Side-chain swaps in a minibinder against a DUF982 protein

The target was a DUF982 domain-containing protein from an unclassified Mesorhizobium, possibly one domain of the full protein.

Target sequence: MHDPFFEELVVIEAKKPGGYRTLVSVSEAAIFMMDSWPEEHGQLYAAALQACTGHLTTPQQVEAARQAFLAAAEEAGLVVLDAEPVEGDTPPGCYSQAGLRLR

Its site was mostly helical, with a nonpolar stretch around Ala30, Ile31, Met34 and Leu49, flanked by Asp35, His41 and the loop from Gly54 to Thr57. The binder, 81 residues long, approached it mainly with its first two helices.

Starting binder: HFQLLFVLKLYINRRKKKGLPPNFSEEMMNIMIKYLKEFVDEGDIEEIKQLLDIVKKIKDKKLYKKLRKKFIKVLIKKKNN

The two are predicted to dock like this:
Amino acid sequence: MHDPFFEELVVIEAKKPGGYRTLVSVSEAAIFMMDSWPEEHGQLYAAALQACTGHLTTPQQVEAARQAFLAAAEEAGLVVLDAEPVEGDTPPGCYSQAGLRLR
Amino acid sequence: HFQLLFVLKLYINRRKKKGLPPNFSEEMMNIMIKYLKEFVDEGDIEEIKQLLDIVKKIKDKKLYKKLRKKFIKVLIKKKNN
């Protein structure tokens, strides 16, 4: 049993006033969708939920699940804050497929 | 390899700690049915057992009956093939 961590964490608007939630793994994203999502669901919600509950054996699959989650968040109108590295020159975990930062 | 079983176990435990029953959306039930079919097709008996055990822990009778009905249709279909 494995809970893949995102290479870039996700900071997303929570339902509770004044709150943001930091999601560091695929399972946290899935549970957030199950417990904290608006009632109205679109097709991107279904796709993201499927991506987060499927086969995740490669880093590309983990990043695809992260991107699917971000697309679902945009569909739902939830605010996602820009990803920032933990430290500017930290080698591990500073990558982004969206072209934000590569090392 | 299958995040579904891990996610379901964490979700149910989280709901239990809050004193709440599990609440599965239609999307989540569809995912559970999809993977039950795959487990049956591949002969993944332990995964089938784990998924059935998760469903048996559902306290909401309406949700349990709905999901059980869908699961039985999948299991009967394999037996007939």

All structures and binding outcomes here were computed, with no experimental measurement behind them. Each candidate was made from, and compared with, the incumbent, meaning the best design so far. Swaps always refer to binder residues.

1. When introduced into this binder, glutamine 3 to methionine improved predicted binding. At the start of helix 1, Gln3 had rested against target Cys52, Thr53 and Leu56. Met3 gave up Cys52 but added target Pro4, Val26 and Ser27, and kept the backbone hydrogen bond to Gly54. A flexible, nonpolar chain probably suited this partly hydrophobic patch better than an amide. This candidate became the incumbent.

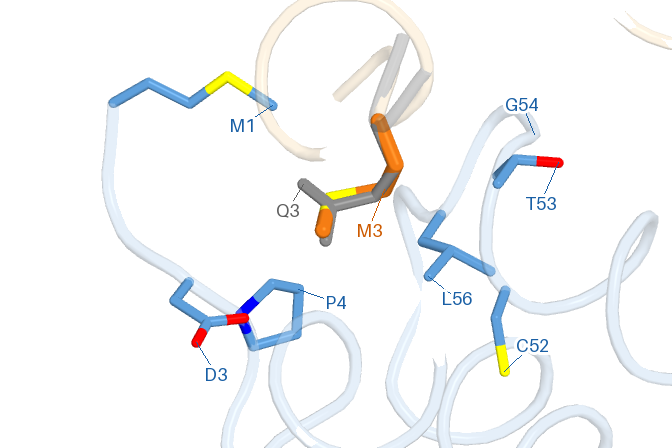
Glutamine 3 to methionine, with the old side chain gray, the new one orange, and target residues including Pro4, Thr53 and Leu56 blue. Throughout, dashed lines are the polar contacts of just the one model drawn; the description keeps to bonds found in a majority of the models.

2. Predicted affinity for the leucine 4 to glutamine variant fell sharply. Leu4, in helix 1, had packed against target Thr53 and shared a backbone hydrogen bond with it, whereas Gln4 only grazed it. Binder residues 1 to 3 also lost contacts with target Leu56, His55 and Thr53, although binder Tyr35 gained a hydrogen bond to the Thr53 backbone. The leucine seemed to seat the whole N-terminal segment, and it stayed.

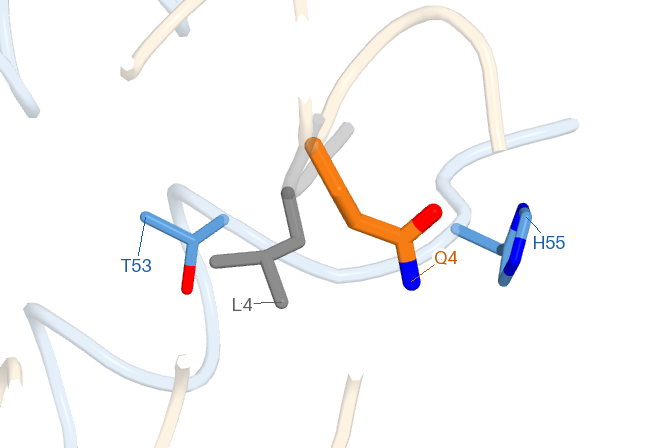
Leucine 4 to glutamine, beside target Thr53 and His55.

3. The variant combining methionine 3 to tyrosine, arginine 14 to glutamine and serine 25 to threonine was predicted to bind less tightly than the incumbent. Tyr3 made new hydrogen bonds to the target backbone but lost Val26, Ser27 and the bond to Gly54. Gln14, in helix 1, lacked the arginine's salt bridge to target Asp35. Loop residue Thr25 gained a hydrogen bond to target Tyr45, while binder His1 lost its bond to target Leu56. No single swap could be blamed, and none was kept.

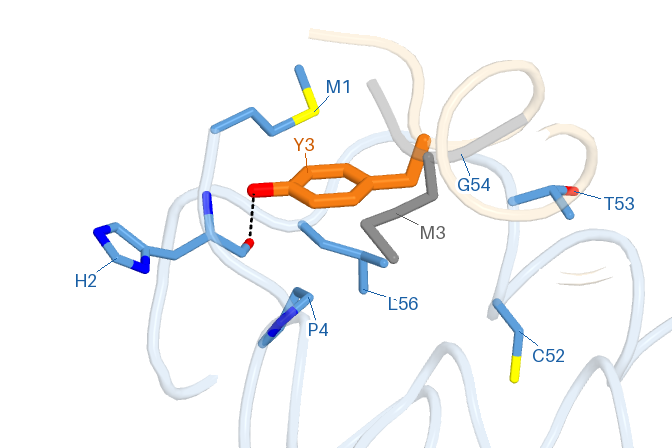
Methionine 3 to tyrosine, among target residues including Met1, His2, Pro4 and Thr53.

4. Phenylalanine 6 to tyrosine was classed as affinity-neutral in the prediction. Both rings lay against target Met1, Asp3 and Ser27 from helix 1, and the added hydroxyl found no hydrogen-bond partner on the target. Binder Val7 lost contact with target Thr53 at little apparent cost. The incumbent kept Phe6.

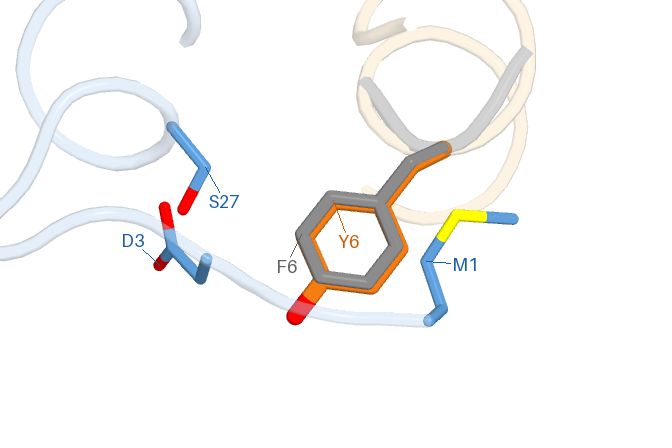
Phenylalanine 6 to tyrosine, with target Met1, Asp3 and Ser27.

5. In this binder, glutamate 27 to methionine impaired modelled binding. Glu27, in helix 2, had packed against target His41, Tyr45 and Ala46 and formed a hydrogen bond with His41. Methionine preserved the packing but not the bond, which suggested that this spot needed a polar partner as well as a close fit. Glu27 remained.

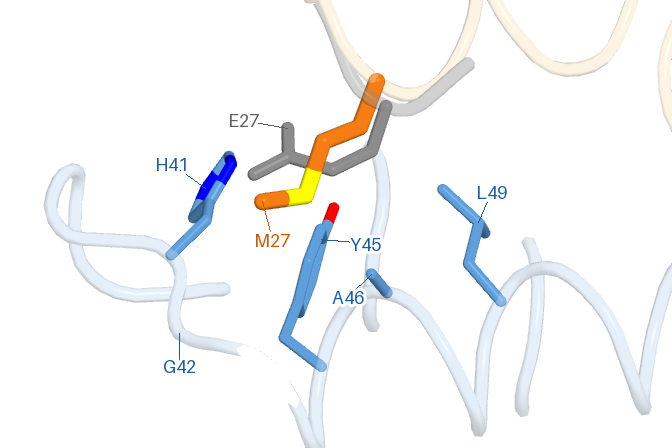
Glutamate 27 to methionine, near target His41, Tyr45 and Ala46.

6. With phenylalanine 2 to aspartate, tyrosine 11 to histidine and lysine 18 to leucine together, predicted affinity went down. In the N-terminal loop, Asp2 only brushed target Gly54 and His55, which the phenyl ring had covered. In helix 1, His11 kept target Met34 but lost Ile31, and Leu18 gave up a salt bridge to target Asp35. Each swap removed something, so the cause remained open and the incumbent stood.

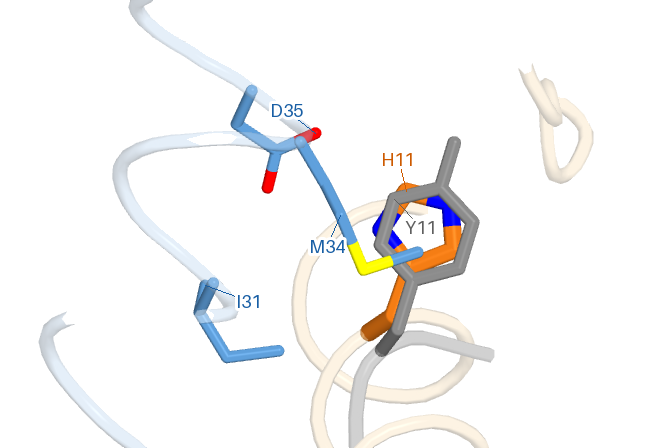
Tyrosine 11 to histidine, facing target Ile31, Met34 and Asp35.

7. The lysine 18 to phenylalanine variant was expected to bind about as tightly as the incumbent. Lys18 had paired with target Asp35, while Phe18 made no lasting contact with the target. That salt bridge appeared dispensable, perhaps because binder Arg14 and Arg15 were also within reach of Asp35. The swap was not adopted.

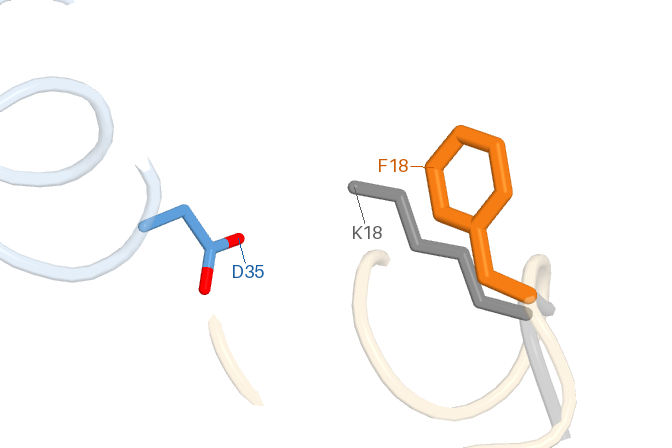
Lysine 18 to phenylalanine, shown with target Asp35.

8. The combination of leucine 10 to tyrosine, glutamate 27 to aspartate and tyrosine 35 to tryptophan was computed to be affinity-reducing. Tyr10, in helix 1, pressed on target Ser27 and Ile31, which leucine had only skimmed. Trp35, in helix 2, added target His55 to its contact with Gly54. The shorter Asp27 still bonded to target His41 but no longer packed against it or Ala46. Either that shortening or the added bulk might have been responsible, and all three swaps were dropped.

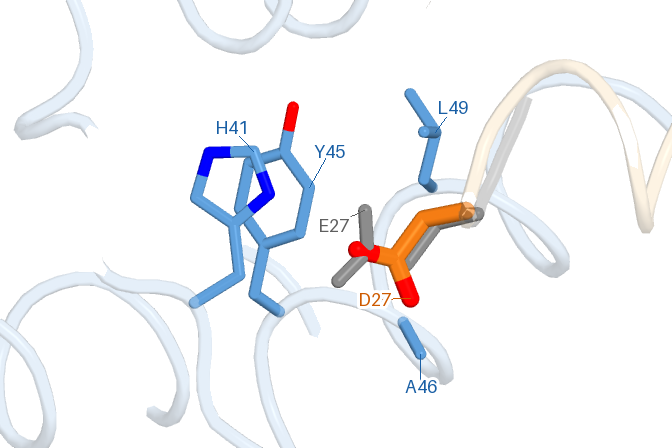
Glutamate 27 to aspartate, near target His41, Tyr45 and Ala46.

9. Introducing histidine 1 to glutamine improved predicted binding. Both terminal residues touched target Met1 and made a backbone hydrogen bond with target Leu56. Further along, binder Leu10 settled against target Ile31, but the contacts did not clearly explain the gain. This candidate became the incumbent, carrying Gln1 and Met3.

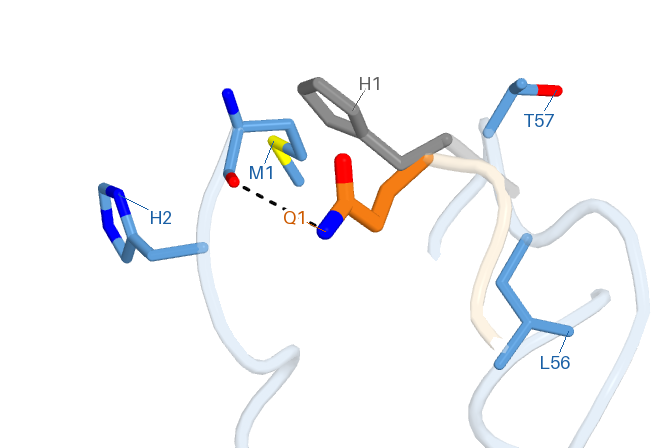
Histidine 1 to glutamine, with target Met1, His2, Leu56 and Thr57.

10. For the variant with phenylalanine 2 to tyrosine, arginine 14 to tyrosine and glutamate 27 to histidine, predicted affinity dropped steeply. Tyr2 kept target His55 but lost Gly54. Tyr14 removed a like-charge encounter with target Arg21, packed against Ile31 and Asp35, and hydrogen-bonded to Asp35. His27 retained the glutamate's packing without its bond to target His41. That loss echoed candidate 5, though it could not be singled out here. The incumbent was unchanged.

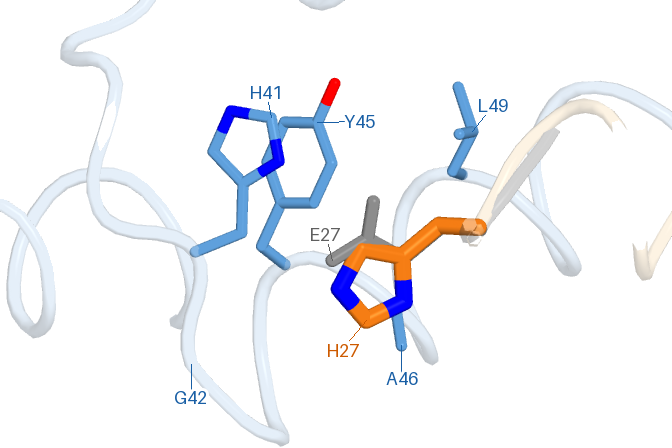
Glutamate 27 to histidine, beside target His41, Tyr45 and Ala46.

11. The phenylalanine 2 to histidine variant bound less tightly than the incumbent in the model. The new histidine made a hydrogen bond to the target Thr53 backbone but abandoned the packing on Gly54 and His55. Binder Gln1 and Leu4 also lost packing against target Met1 and Thr53, respectively. A ring lying across this loop was apparently worth more than one polar bond, and Phe2 stayed.

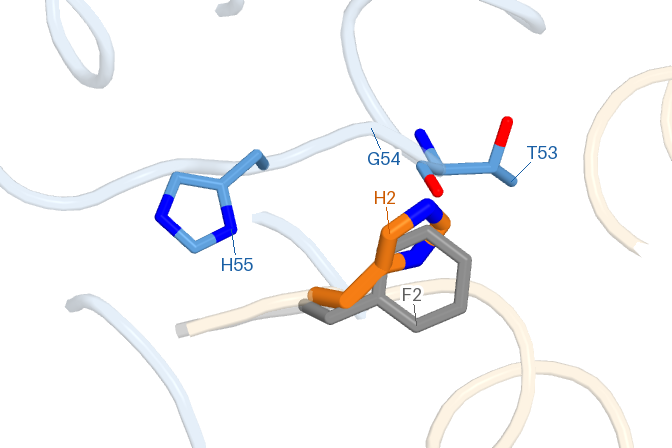
Phenylalanine 2 to histidine, next to target Thr53, Gly54 and His55.

12. Together, isoleucine 12 to valine, glutamine 50 to glutamate and lysine 70 to arginine were predicted to be affinity-enhancing. These binder positions lay in helices 1, 3 and 4, and none held a steady contact with the target before or after. An effect on the binder's own fold or charge was possible, but the contacts offered no explanation and no swap was tested alone. All three passed into the new incumbent.

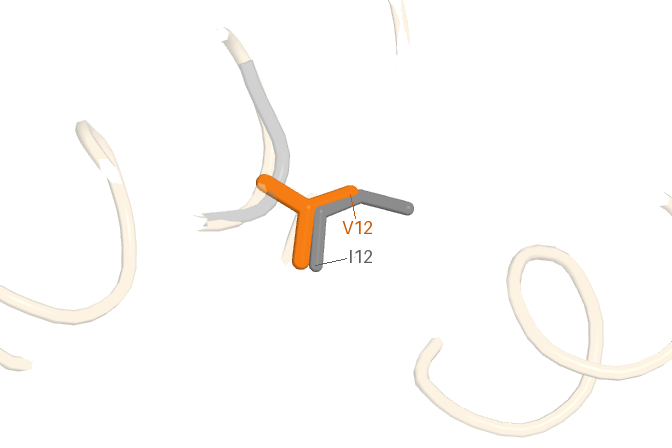
Isoleucine 12 to valine, with no target residue close enough to be drawn.

13. Placed in this binder, arginine 14 to phenylalanine left predicted binding essentially unchanged. Arg14 had formed a salt bridge with target Asp35 while sitting close to the similarly charged target Arg21. Phe14 traded both for packing against Ile31 and Asp35, with small contact shifts at binder Met3, Leu10 and Tyr11. Gains and losses may have cancelled, and the incumbent kept Arg14.

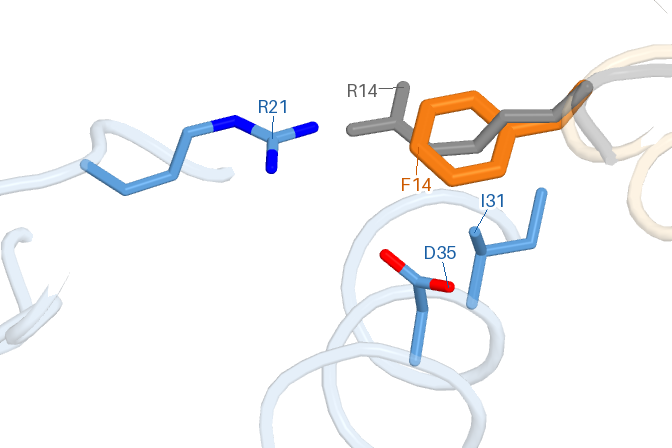
Arginine 14 to phenylalanine, among target Arg21, Ile31 and Asp35.

14. Predicted affinity for the methionine 3 to glutamine variant went down a long way. Restoring the original residue preserved contact with target Val26, Thr53 and Leu56 but lost Pro4, Ser27 and the backbone bond to Gly54. Binder Gln1 also let go of target His2 and Leu56. New packing by binder Val7 and Tyr11 evidently did not compensate. The result agreed with candidate 1, and Met3 was retained.

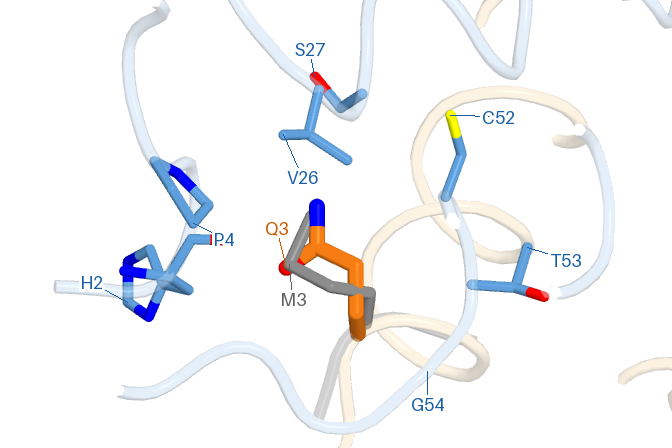
Methionine 3 to glutamine, with target residues including Pro4, Val26, Ser27 and Gly54.

15. The variant carrying leucine 8 to methionine, tyrosine 11 to lysine and methionine 28 to leucine was predicted to bind far less tightly than the incumbent. In helix 1, Met8 lost a faint contact with target Met34, and Lys11 exchanged packing on Met34 for a salt bridge to Asp35. Binder Arg15 and Lys18 lost their own bridges to that aspartate. In helix 2, Leu28 kept target Met34 but not Leu49. Although binder Val7 gained contact with Met34, thinner nonpolar packing and crowded positive charge were both plausible causes. None of the swaps was kept.

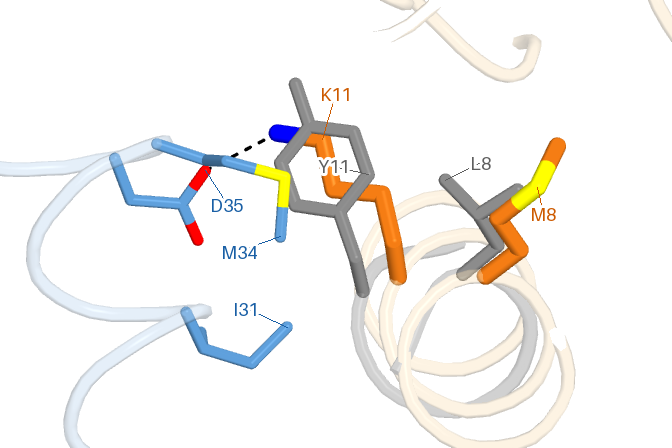
Tyrosine 11 to lysine and leucine 8 to methionine, near target Ile31, Met34 and Asp35.

16. Glutamine 1 to arginine was classed as affinity-reducing in the prediction. Arg1 kept the backbone bond to target Leu56 but left Met1 and His2 for Thr57, while binder Tyr11 gained contact with target Asp35. The long, charged chain may have fitted less well beside the target's N-terminus than the neutral amide. Gln1 remained.

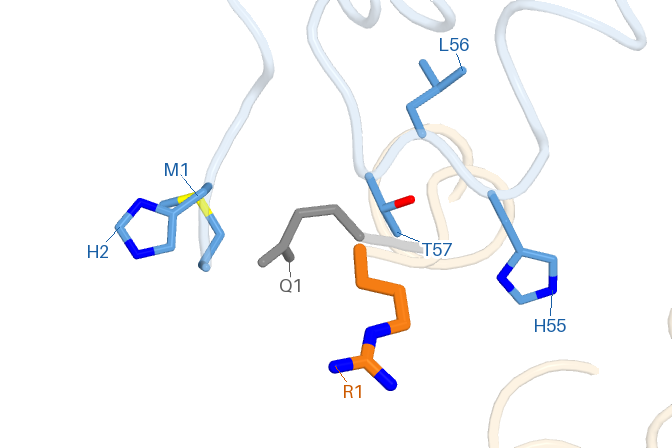
Glutamine 1 to arginine, with target residues including Met1, His2, Leu56 and Thr57.

The best design overall was candidate 12, which differed from the start at Gln1, Met3, Val12, Glu50 and Arg70. It was predicted to bind far better than the starting binder, and its interface was modelled with confidence.

Final binder: QFMLLFVLKLYVNRRKKKGLPPNFSEEMMNIMIKYLKEFVDEGDIEEIKELLDIVKKIKDKKLYKKLRKRFIKVLIKKKNN

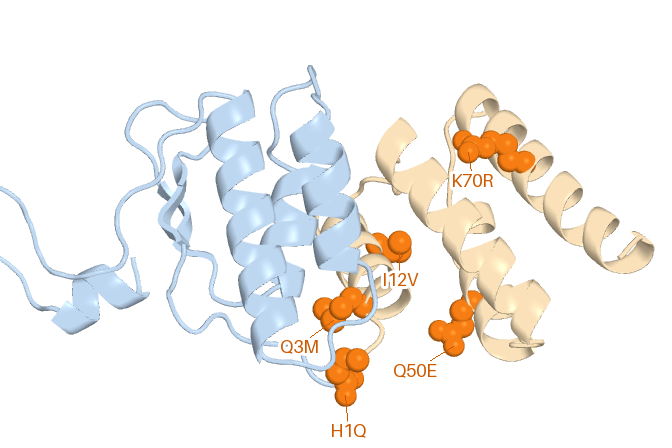
The final complex, with the target pale blue, the binder pale orange, and side chains that differ from the start as orange spheres.

Above all, the predictions favored a binder N-terminus fitted closely to target residues Thr53 to Leu56. This meant a neutral glutamine at position 1, phenylalanine at 2, methionine at 3 and leucine at 4, with backbone hydrogen bonds to target Leu56, Gly54 and Thr53. On helix 2 they favored glutamate at 27, which both packed against and bonded to target His41. Binder Tyr11, Phe24, Met28 and Ile31 covered target Met34 and Leu49, though none was tested alone. Position 6 accepted either phenylalanine or tyrosine, and the positive charge at 14 or 18 could be given up singly. The swaps to avoid, on these predictions, were polar replacements at positions 2 to 4, arginine at 1, and any that broke the bond from position 27 to target His41.